# Mutations in a nanobody designed against a LytTr DNA-binding domain protein

The target was a LytTr DNA-binding domain protein from Bacillota.

Target sequence: MPLEDGVELLDYDEVVRIYSEDKKILLDTINATYTTRLKLYELEERLGDLQFIAISRSEIINLNYVKRLDLSFTGTIAVEFKNGATSYVARRHLKNFKKALGL

Starting nanobody, numbered sequentially along the chain: QVQLVESGGGLVQAGGSLRLSCAASGSNSIIIEMGWYRQAPGKQRELVAAIRITGKTNYADSVKGRFTLSRDNAKNTVYLQMNSLKPEDTAVYYCNVGPSPKYWGQGTQVTVSS

In silico complex, binder last:
Amino acid sequence: MPLEDGVELLDYDEVVRIYSEDKKILLDTINATYTTRLKLYELEERLGDLQFIAISRSEIINLNYVKRLDLSFTGTIAVEFKNGATSYVARRHLKNFKKALGL
Amino acid sequence: QVQLVESGGGLVQAGGSLRLSCAASGSNSIIIEMGWYRQAPGKQRELVAAIRITGKTNYADSVKGRFTLSRDNAKNTVYLQMNSLKPEDTAVYYCNVGPSPKYWGQGTQVTVSS
């Protein structure tokens, strides 16, 4: 993504999910995917808001863009986004994820 | 597919309280945003309050401080505690899901007498 300096201008309300891939941090938004030099923990500090939640060591999702959580799977929760994409809660995160959401 | 069941309406004197409940059933899925709308005779249906799975709430200005919305995520159920009720709160109250609701229940009547 060509807008590394654009992270300061990014509306975090438009961010769908944040994840690491090949040692880079990527931000999927409603319009485009951005990359950043910030580490995942630095983004967590900036986000501070309850709308973002980690689902694995390498992925944070924005609950505002989640359509539903599907509990029918053993060992995970499927996260269905409003755009139709799906992510899965890692097993080690499942207990804390449920507790944080009162599940 | 999803069924919404409202309850808890009734007749109450001004200054009184009511508690509305709405359960969403028929799915193994947890709904991210649920809320209450209301419609008085001759008026447009308006948002009263909405709550996200995180507990984050949004209230219409006319009810802030008097109404409290809460939810039980495991049961897909929301509760609207209505305190300090006024005659202008008289309306049919509808539970719904999401910011652009497609499915409406039958509603529950709330009548506040002076």

No binding measurements were used here; every structure and outcome is a computed prediction.

## p.Ile30Leu, p.Ile32Trp and p.Thr54Leu

The first mutant combined p.Ile30Leu and p.Ile32Trp in CDR1 with p.Thr54Leu in CDR2. The parent, initially the starting nanobody, had no reliable binding position, so its contacts were unknown. Once these mutations were introduced, the nanobody became a weaker predicted binder. Its placement remained uncertain, and no single mutation could be blamed.

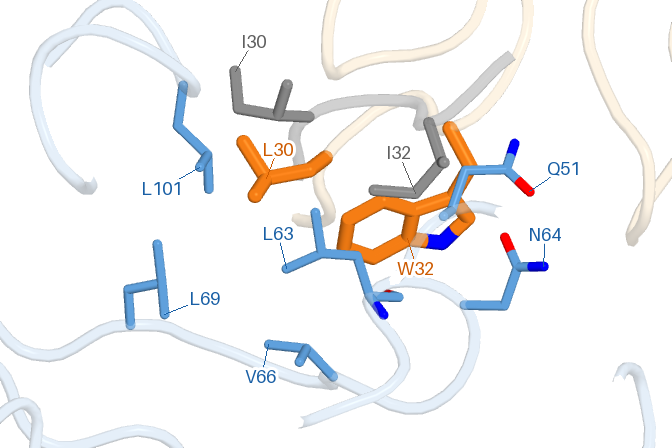
p.Ile32Trp and p.Ile30Leu near target Leu63, Val66 and Leu69, with the parent overlaid on the mutant's pose (old side chains gray, new ones orange, target residues blue). Throughout, dashed lines are the polar contacts of just the one model drawn; only those that persist from model to model count as bonds in the text.

## p.Ile53Trp

p.Ile53Trp enlarged a hydrophobic CDR2 residue with no established contacts. In terms of predicted binding, it made the mutant inferior to the parent. The aromatic ring brought no defined interface that could explain the decline.

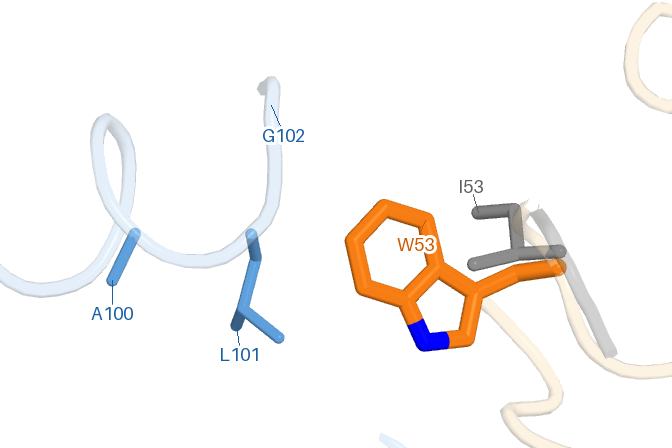
p.Ile53Trp near target Ala100, Leu101 and Gly102, with the parent overlaid on the mutant's pose.

## p.Arg52Pro

p.Arg52Pro replaced a CDR2 arginine whose partners were likewise unknown. Binding dropped in the model, and docking stayed unresolved. Proline removes the charge and restricts the backbone, either of which may have mattered.

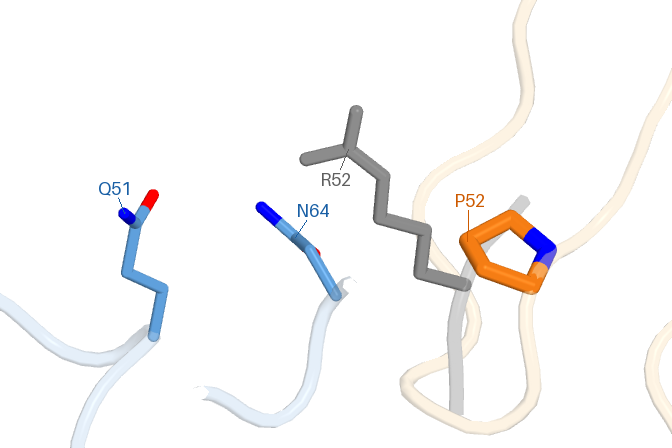
p.Arg52Pro with target Gln51 and Asn64.

## p.Asn28Phe

p.Asn28Phe put an aromatic ring in place of a polar CDR1 residue with no assigned contacts. It seemed to leave predicted affinity intact. The added hydrophobic surface did not settle the nanobody on the target, and the parent was kept.

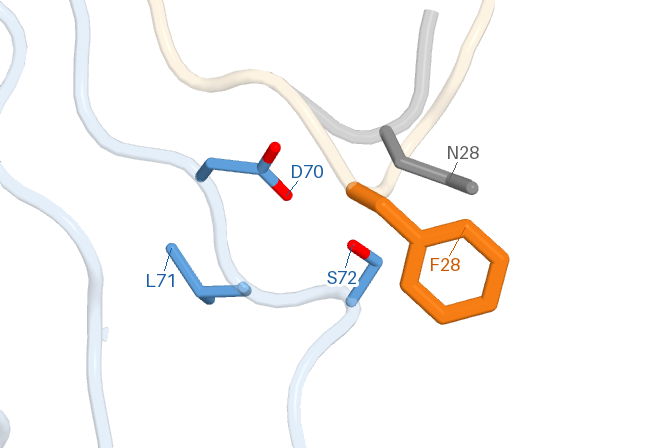
p.Asn28Phe with target Asp70, Leu71 and Ser72.

## p.Ser29Lys

p.Ser29Lys added length and positive charge to the next CDR1 residue, also without known partners. With lysine in place, the nanobody was predicted to bind more weakly. No trustworthy complex emerged to show why.

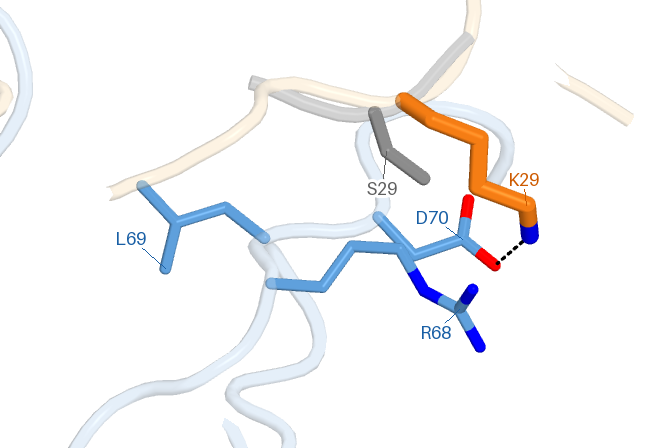
p.Ser29Lys with target Arg68, Leu69 and Asp70.

## p.Ile32Asn

p.Ile32Asn exchanged a branched hydrophobic CDR1 residue, still without defined contacts, for a small amide. In predicted binding, this mutant was far superior to the parent, which it replaced.

A well-defined complex now appeared. The nanobody's Asn32 hydrogen-bonded to the backbone of target Leu63 and Val66, packed against Val66, and formed a backbone-to-backbone hydrogen bond with target Lys67. These residues lie where a target helix leads into a strand. An amide can satisfy exposed backbone groups that isoleucine would merely cover, which probably anchored CDR1 along the strand.

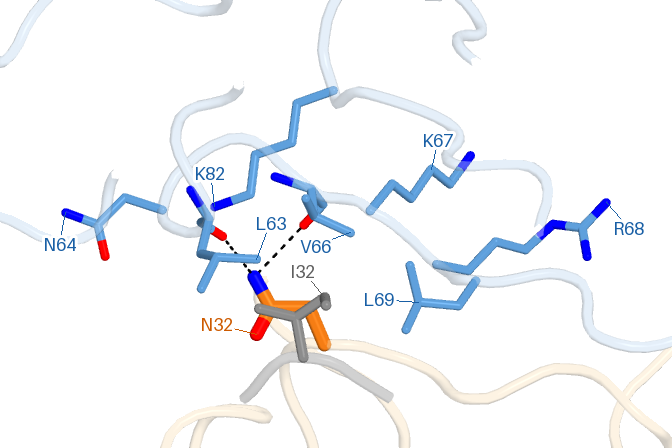
p.Ile32Asn with target Leu63, Asn64, Val66 and Lys67.

## p.Pro99Gln

p.Pro99Gln altered a CDR3 proline that had no persistent contact with the target. Modelled binding held steady. The glutamine only grazed target Lys82, apparently too lightly to matter, and the parent was retained.

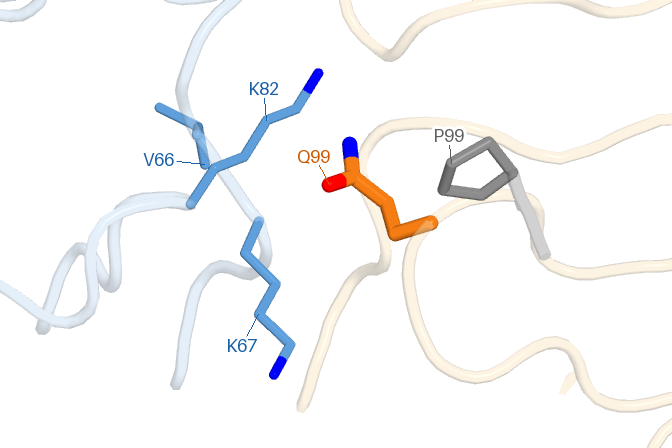
p.Pro99Gln with target Val66, Lys67 and Lys82.

## p.Ile53Leu, p.Pro99Gln and p.Lys102Asp

This mutant joined p.Ile53Leu in CDR2 to p.Pro99Gln and p.Lys102Asp in CDR3. The nanobody's Ile53 had packed against target Leu69 and Leu101, while neither CDR3 residue had a lasting contact. Together, the mutations seemed to enhance predicted affinity, and all three were carried forward.

Leu53 rested on target Leu69, and the CDR3 positions still made no regular contact, so the contacts did not explain the gain. Leucine may have fitted better, or the charge reversal may have suited a target surface bearing Lys67, Arg68 and Lys82; neither change was tested alone.

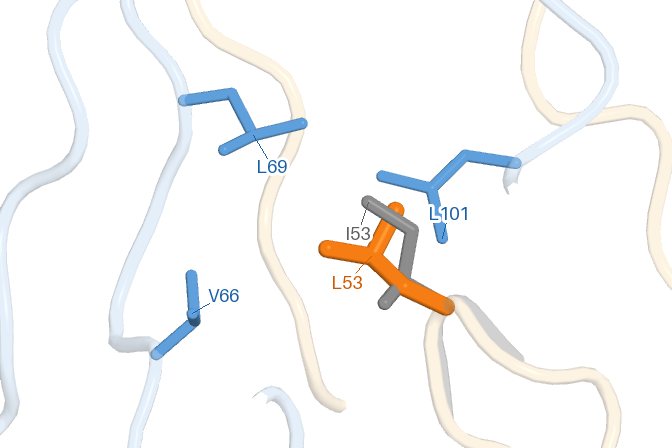
p.Ile53Leu with target Val66, Leu69 and Leu101.

## p.Ile30Val, p.Asn32Leu and p.Leu53Val

Next, p.Ile30Val and p.Asn32Leu in CDR1 were combined with p.Leu53Val in CDR2. The parent's Ile30 had paired its backbone with target Leu69 and packed against Leu71 and Leu103. Its Asn32 had bonded to the backbone of target Leu63, Val66 and Lys67, and its Leu53 had touched target Leu69.

Once the three were introduced, the nanobody became a far weaker predicted binder, with no dependable placement. Loss of the amide was a plausible cause, although the shorter valines may also have left hydrophobic surfaces poorly covered.

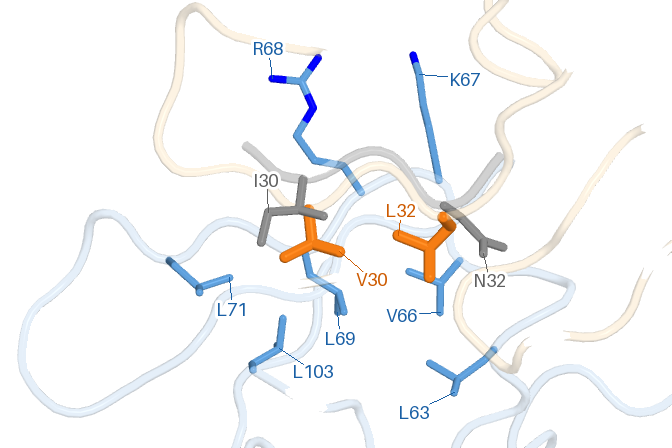
p.Asn32Leu and p.Ile30Val with target Leu63, Val66, Leu69, Leu71 and Leu103.

## p.Asn32Ile, p.Arg52Tyr and p.Leu53Ile

p.Asn32Ile and p.Leu53Ile restored two starting residues, alongside p.Arg52Tyr. In the parent, Asn32 had held the target backbone, Arg52 had hydrogen-bonded to target Asn64, and Leu53 had packed on target Leu69.

The combination made the mutant far inferior in predicted binding, and the defined complex was lost. Ile53 had been compatible with docking earlier, so suspicion fell on the other two mutations, especially the return of Ile32.

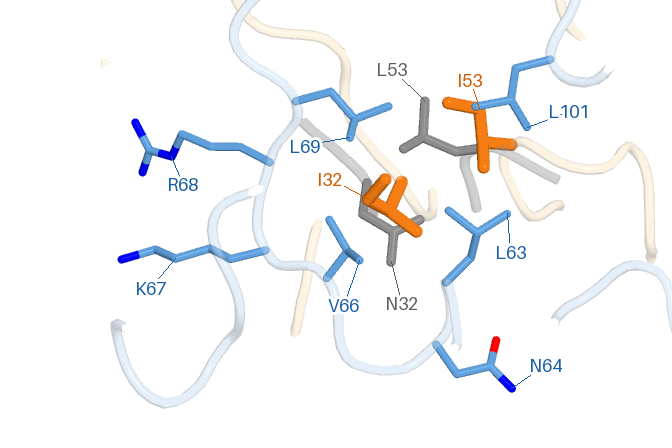
p.Asn32Ile and p.Leu53Ile with target Leu63, Asn64, Val66 and Leu69.

## p.Thr54Ser

p.Thr54Ser removed a methyl group from a CDR2 residue that had packed against target Leu63. Binding was essentially unchanged in the model. Serine only brushed target Gln51 and Leu63, suggesting that the threonine's packing contributed little. The parent was kept.

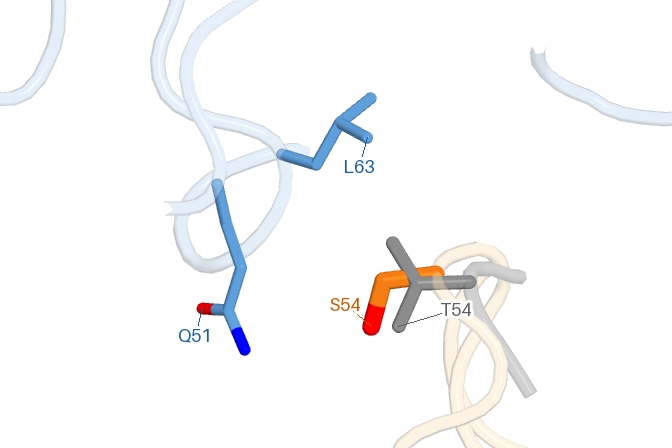
p.Thr54Ser with target Gln51 and Leu63.

## p.Ile31Tyr

p.Ile31Tyr replaced a CDR1 isoleucine that had lain against target Arg68. It appeared to raise predicted affinity, and this mutant became the parent.

Tyr31 also packed on target Arg68, while the nanobody gained hydrogen bonds from Ser29 to Arg68 and from Ser100 to target Lys67, the latter involving backbone. An aromatic face suits arginine's flat, charged end, and may have steadied that side chain.

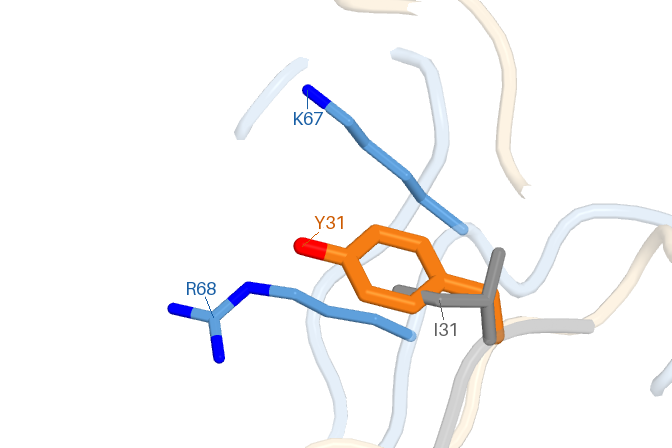
p.Ile31Tyr with target Lys67 and Arg68.

## p.Ile30Leu

p.Ile30Leu was now tested alone. The nanobody's Ile30 had paired with the backbone of target Leu69 and packed against Leu71 and Leu103. With the mutation, it became neither a tighter nor a weaker predicted binder.

Leu30 preserved the backbone bond and packed against target Leu69 and Leu103. This leucine-rich patch apparently accepted either isomer, and Ile30 was retained.

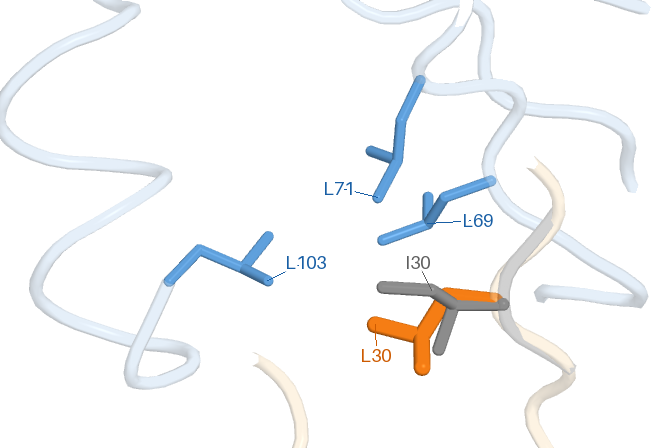
p.Ile30Leu with target Leu69, Leu71 and Leu103.

## p.Ser29Thr

p.Ser29Thr added a methyl group to the CDR1 serine that had hydrogen-bonded to target Arg68. Predicted binding was on par with that of the parent, which was kept.

Thr29 packed on target Arg68 instead, and the nanobody's Tyr31 took up a hydrogen bond to that arginine. The bond between its Ser100 and target Lys67 disappeared. The gains and losses may have roughly cancelled.

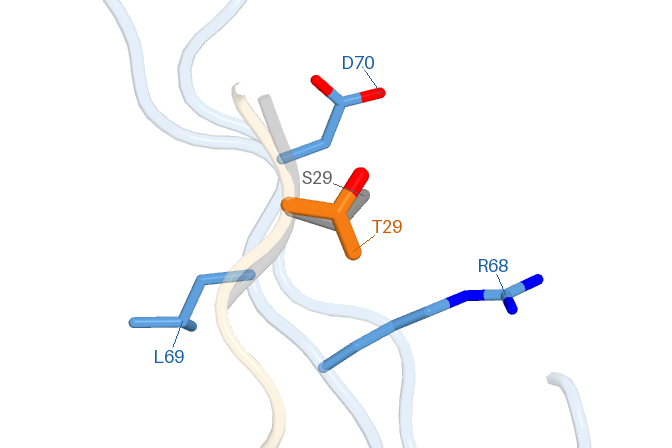
p.Ser29Thr with target Arg68, Leu69 and Asp70.

## p.Ser100Leu

p.Ser100Leu changed the CDR3 residue that had made a backbone hydrogen bond with target Lys67. Computed binding stayed level. Leu100 made no sustained contact, which suggested that the bond was dispensable. The parent was again retained.

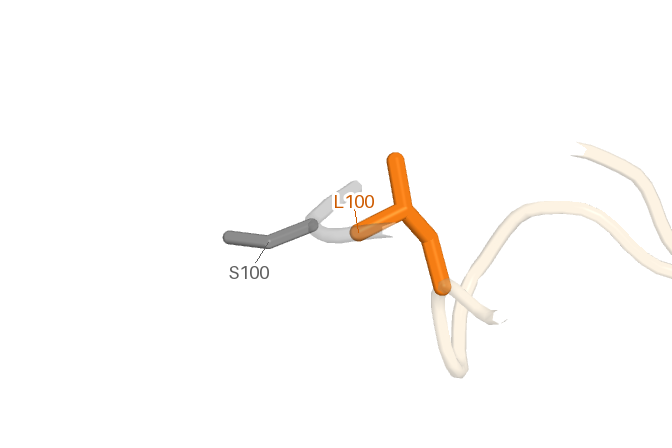
p.Ser100Leu with the parent overlaid on the mutant's pose and no target residue near enough to be drawn.

## p.Tyr31Ile, p.Asn32Ala and p.Glu33Asp

p.Tyr31Ile, p.Asn32Ala and p.Glu33Asp altered consecutive CDR1 residues. The parent's Tyr31 had packed on target Arg68, and its Glu33 had formed a salt bridge with target Lys82. Its Asn32 had bonded to the backbone of target Leu63, Val66 and Lys67, and by now Asn64 as well. The mutations seemed to diminish predicted affinity, although the complex survived.

Ile31 still touched target Arg68, and Asp33 kept the salt bridge. Ala32 packed on target Val66 and Lys67 and preserved the backbone pairing, but the amide's hydrogen bonds were gone, as was the bond from the nanobody's Ser100. Extra packing by its Ile30, Arg52 and Leu53 did not compensate.

The cost could not be assigned to one mutation. However, docking with Ala32 suggested that the site tolerated a small residue, and that the larger hydrophobic ones had fitted poorly as well as lacking an amide.

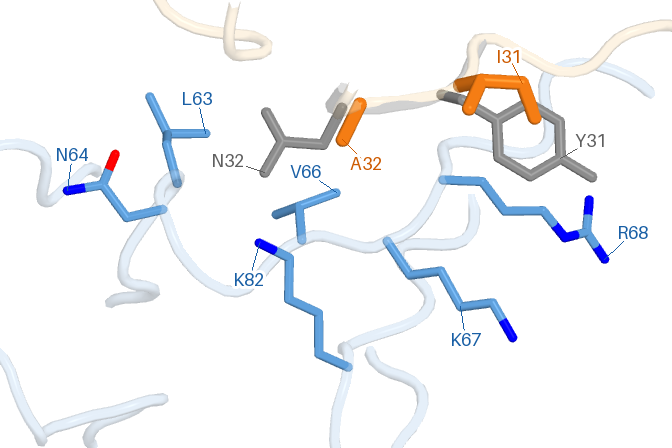
p.Asn32Ala and p.Tyr31Ile with target Leu63, Asn64, Val66, Lys67 and Arg68.

## p.Leu53Gln

p.Leu53Gln introduced an amide into CDR2 where leucine had packed against target Val66 and Leu69. Once it was present, the nanobody became a much weaker predicted binder and lacked a credible docking position. Glutamine is close to leucine in size, so the likely problem was a polar group facing hydrocarbon side chains that could not hydrogen-bond to it.

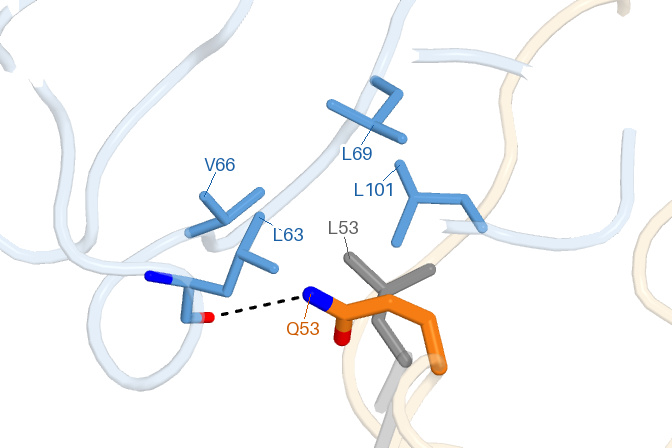
p.Leu53Gln with target Leu63, Val66, Leu69 and Leu101.

## p.Asn32Arg, p.Glu33Tyr and p.Leu53Phe

p.Asn32Arg, p.Glu33Tyr and p.Leu53Phe enlarged three interface residues. In the parent, these had respectively bonded to the target backbone around Val66, paired with target Lys82, and packed on target Val66 and Leu69.

In predicted binding, the mutant fell far below the parent, and no reliable complex remained. Crowding at positions 32 or 53 and removal of the negative charge at 33 were all plausible causes, but could not be separated.

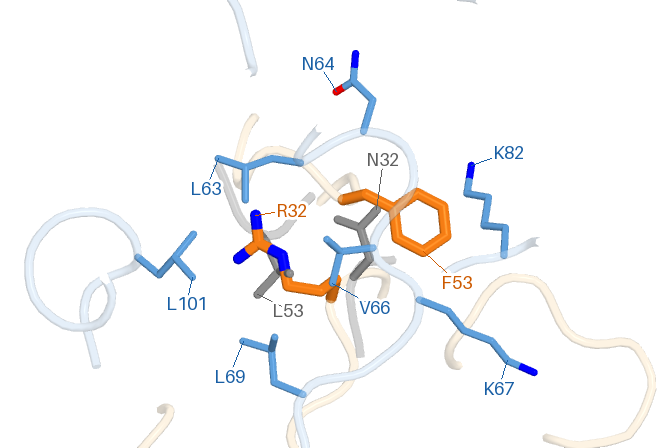
p.Asn32Arg and p.Leu53Phe with target Leu63, Val66, Lys67, Leu69 and Lys82.

## p.Ile30Asp

p.Ile30Asp placed a carboxylate in CDR1 where isoleucine had packed on target Leu71 and Leu103 and paired with the backbone of Leu69. Binding dropped sharply in the model, and the nanobody could no longer be placed with confidence. Burying a charge among leucines was probably too costly, since the hydrophobic leucine had been accepted at the same position.

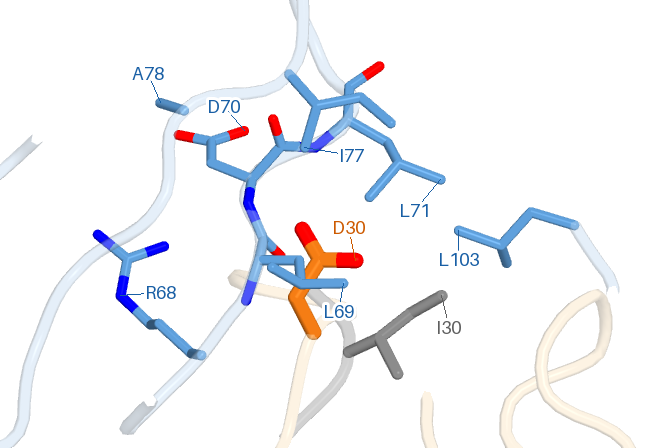
p.Ile30Asp near target Leu69, Leu71 and Leu103, with the mutant overlaid on the parent's pose.

## The final design and the preferences of the target

The best design carried p.Ile31Tyr, p.Ile32Asn, p.Ile53Leu, p.Pro99Gln and p.Lys102Asp. It was predicted to bind far better than the starting nanobody, through a confidently modelled interface.

Final sequence: QVQLVESGGGLVQAGGSLRLSCAASGSNSIYNEMGWYRQAPGKQRELVAAIRLTGKTNYADSVKGRFTLSRDNAKNTVYLQMNSLKPEDTAVYYCNVGQSPDYWGQGTQVTVSS

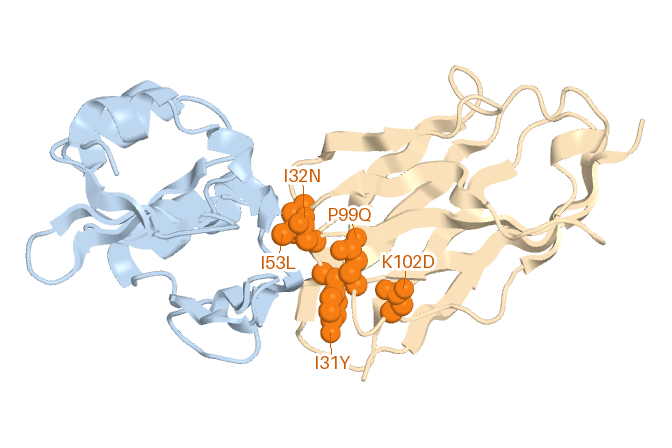
The whole final complex, with the target pale blue, the nanobody pale orange and the side chains that differ from the start shown as orange spheres.

The predictions favored a binder that ran CDR1 along the target strand, pairing the backbones of its residues 28, 30 and 32 with target Leu71, Leu69 and Lys67. The clearest side-chain preference was for asparagine at 32, whose amide reached the backbone of target Leu63, Asn64 and Val66. Aliphatic residues were favored beside it: isoleucine or leucine at 30 for the patch around target Leu103, and leucine at 53 for target Val66 and Leu69, where isoleucine also supported docking.

Tyrosine was preferred to isoleucine at 31, against target Arg68. An acidic residue at 33 paired with target Lys82, and the binder's Arg52 bonded to target Asn64, though neither was tested alone in a docked design. Framework Asn73 also met target Leu101 and Leu103 but was never varied. Binder positions 29, 54, 99 and 100 tolerated the substitutions made after docking was established.

Above all, the predictions argued against charged or polar side chains at binder positions 30 and 53, which faced the target's hydrophobic surfaces, and against bulky side chains at 32, where the target offered its backbone to a small hydrogen-bonding partner.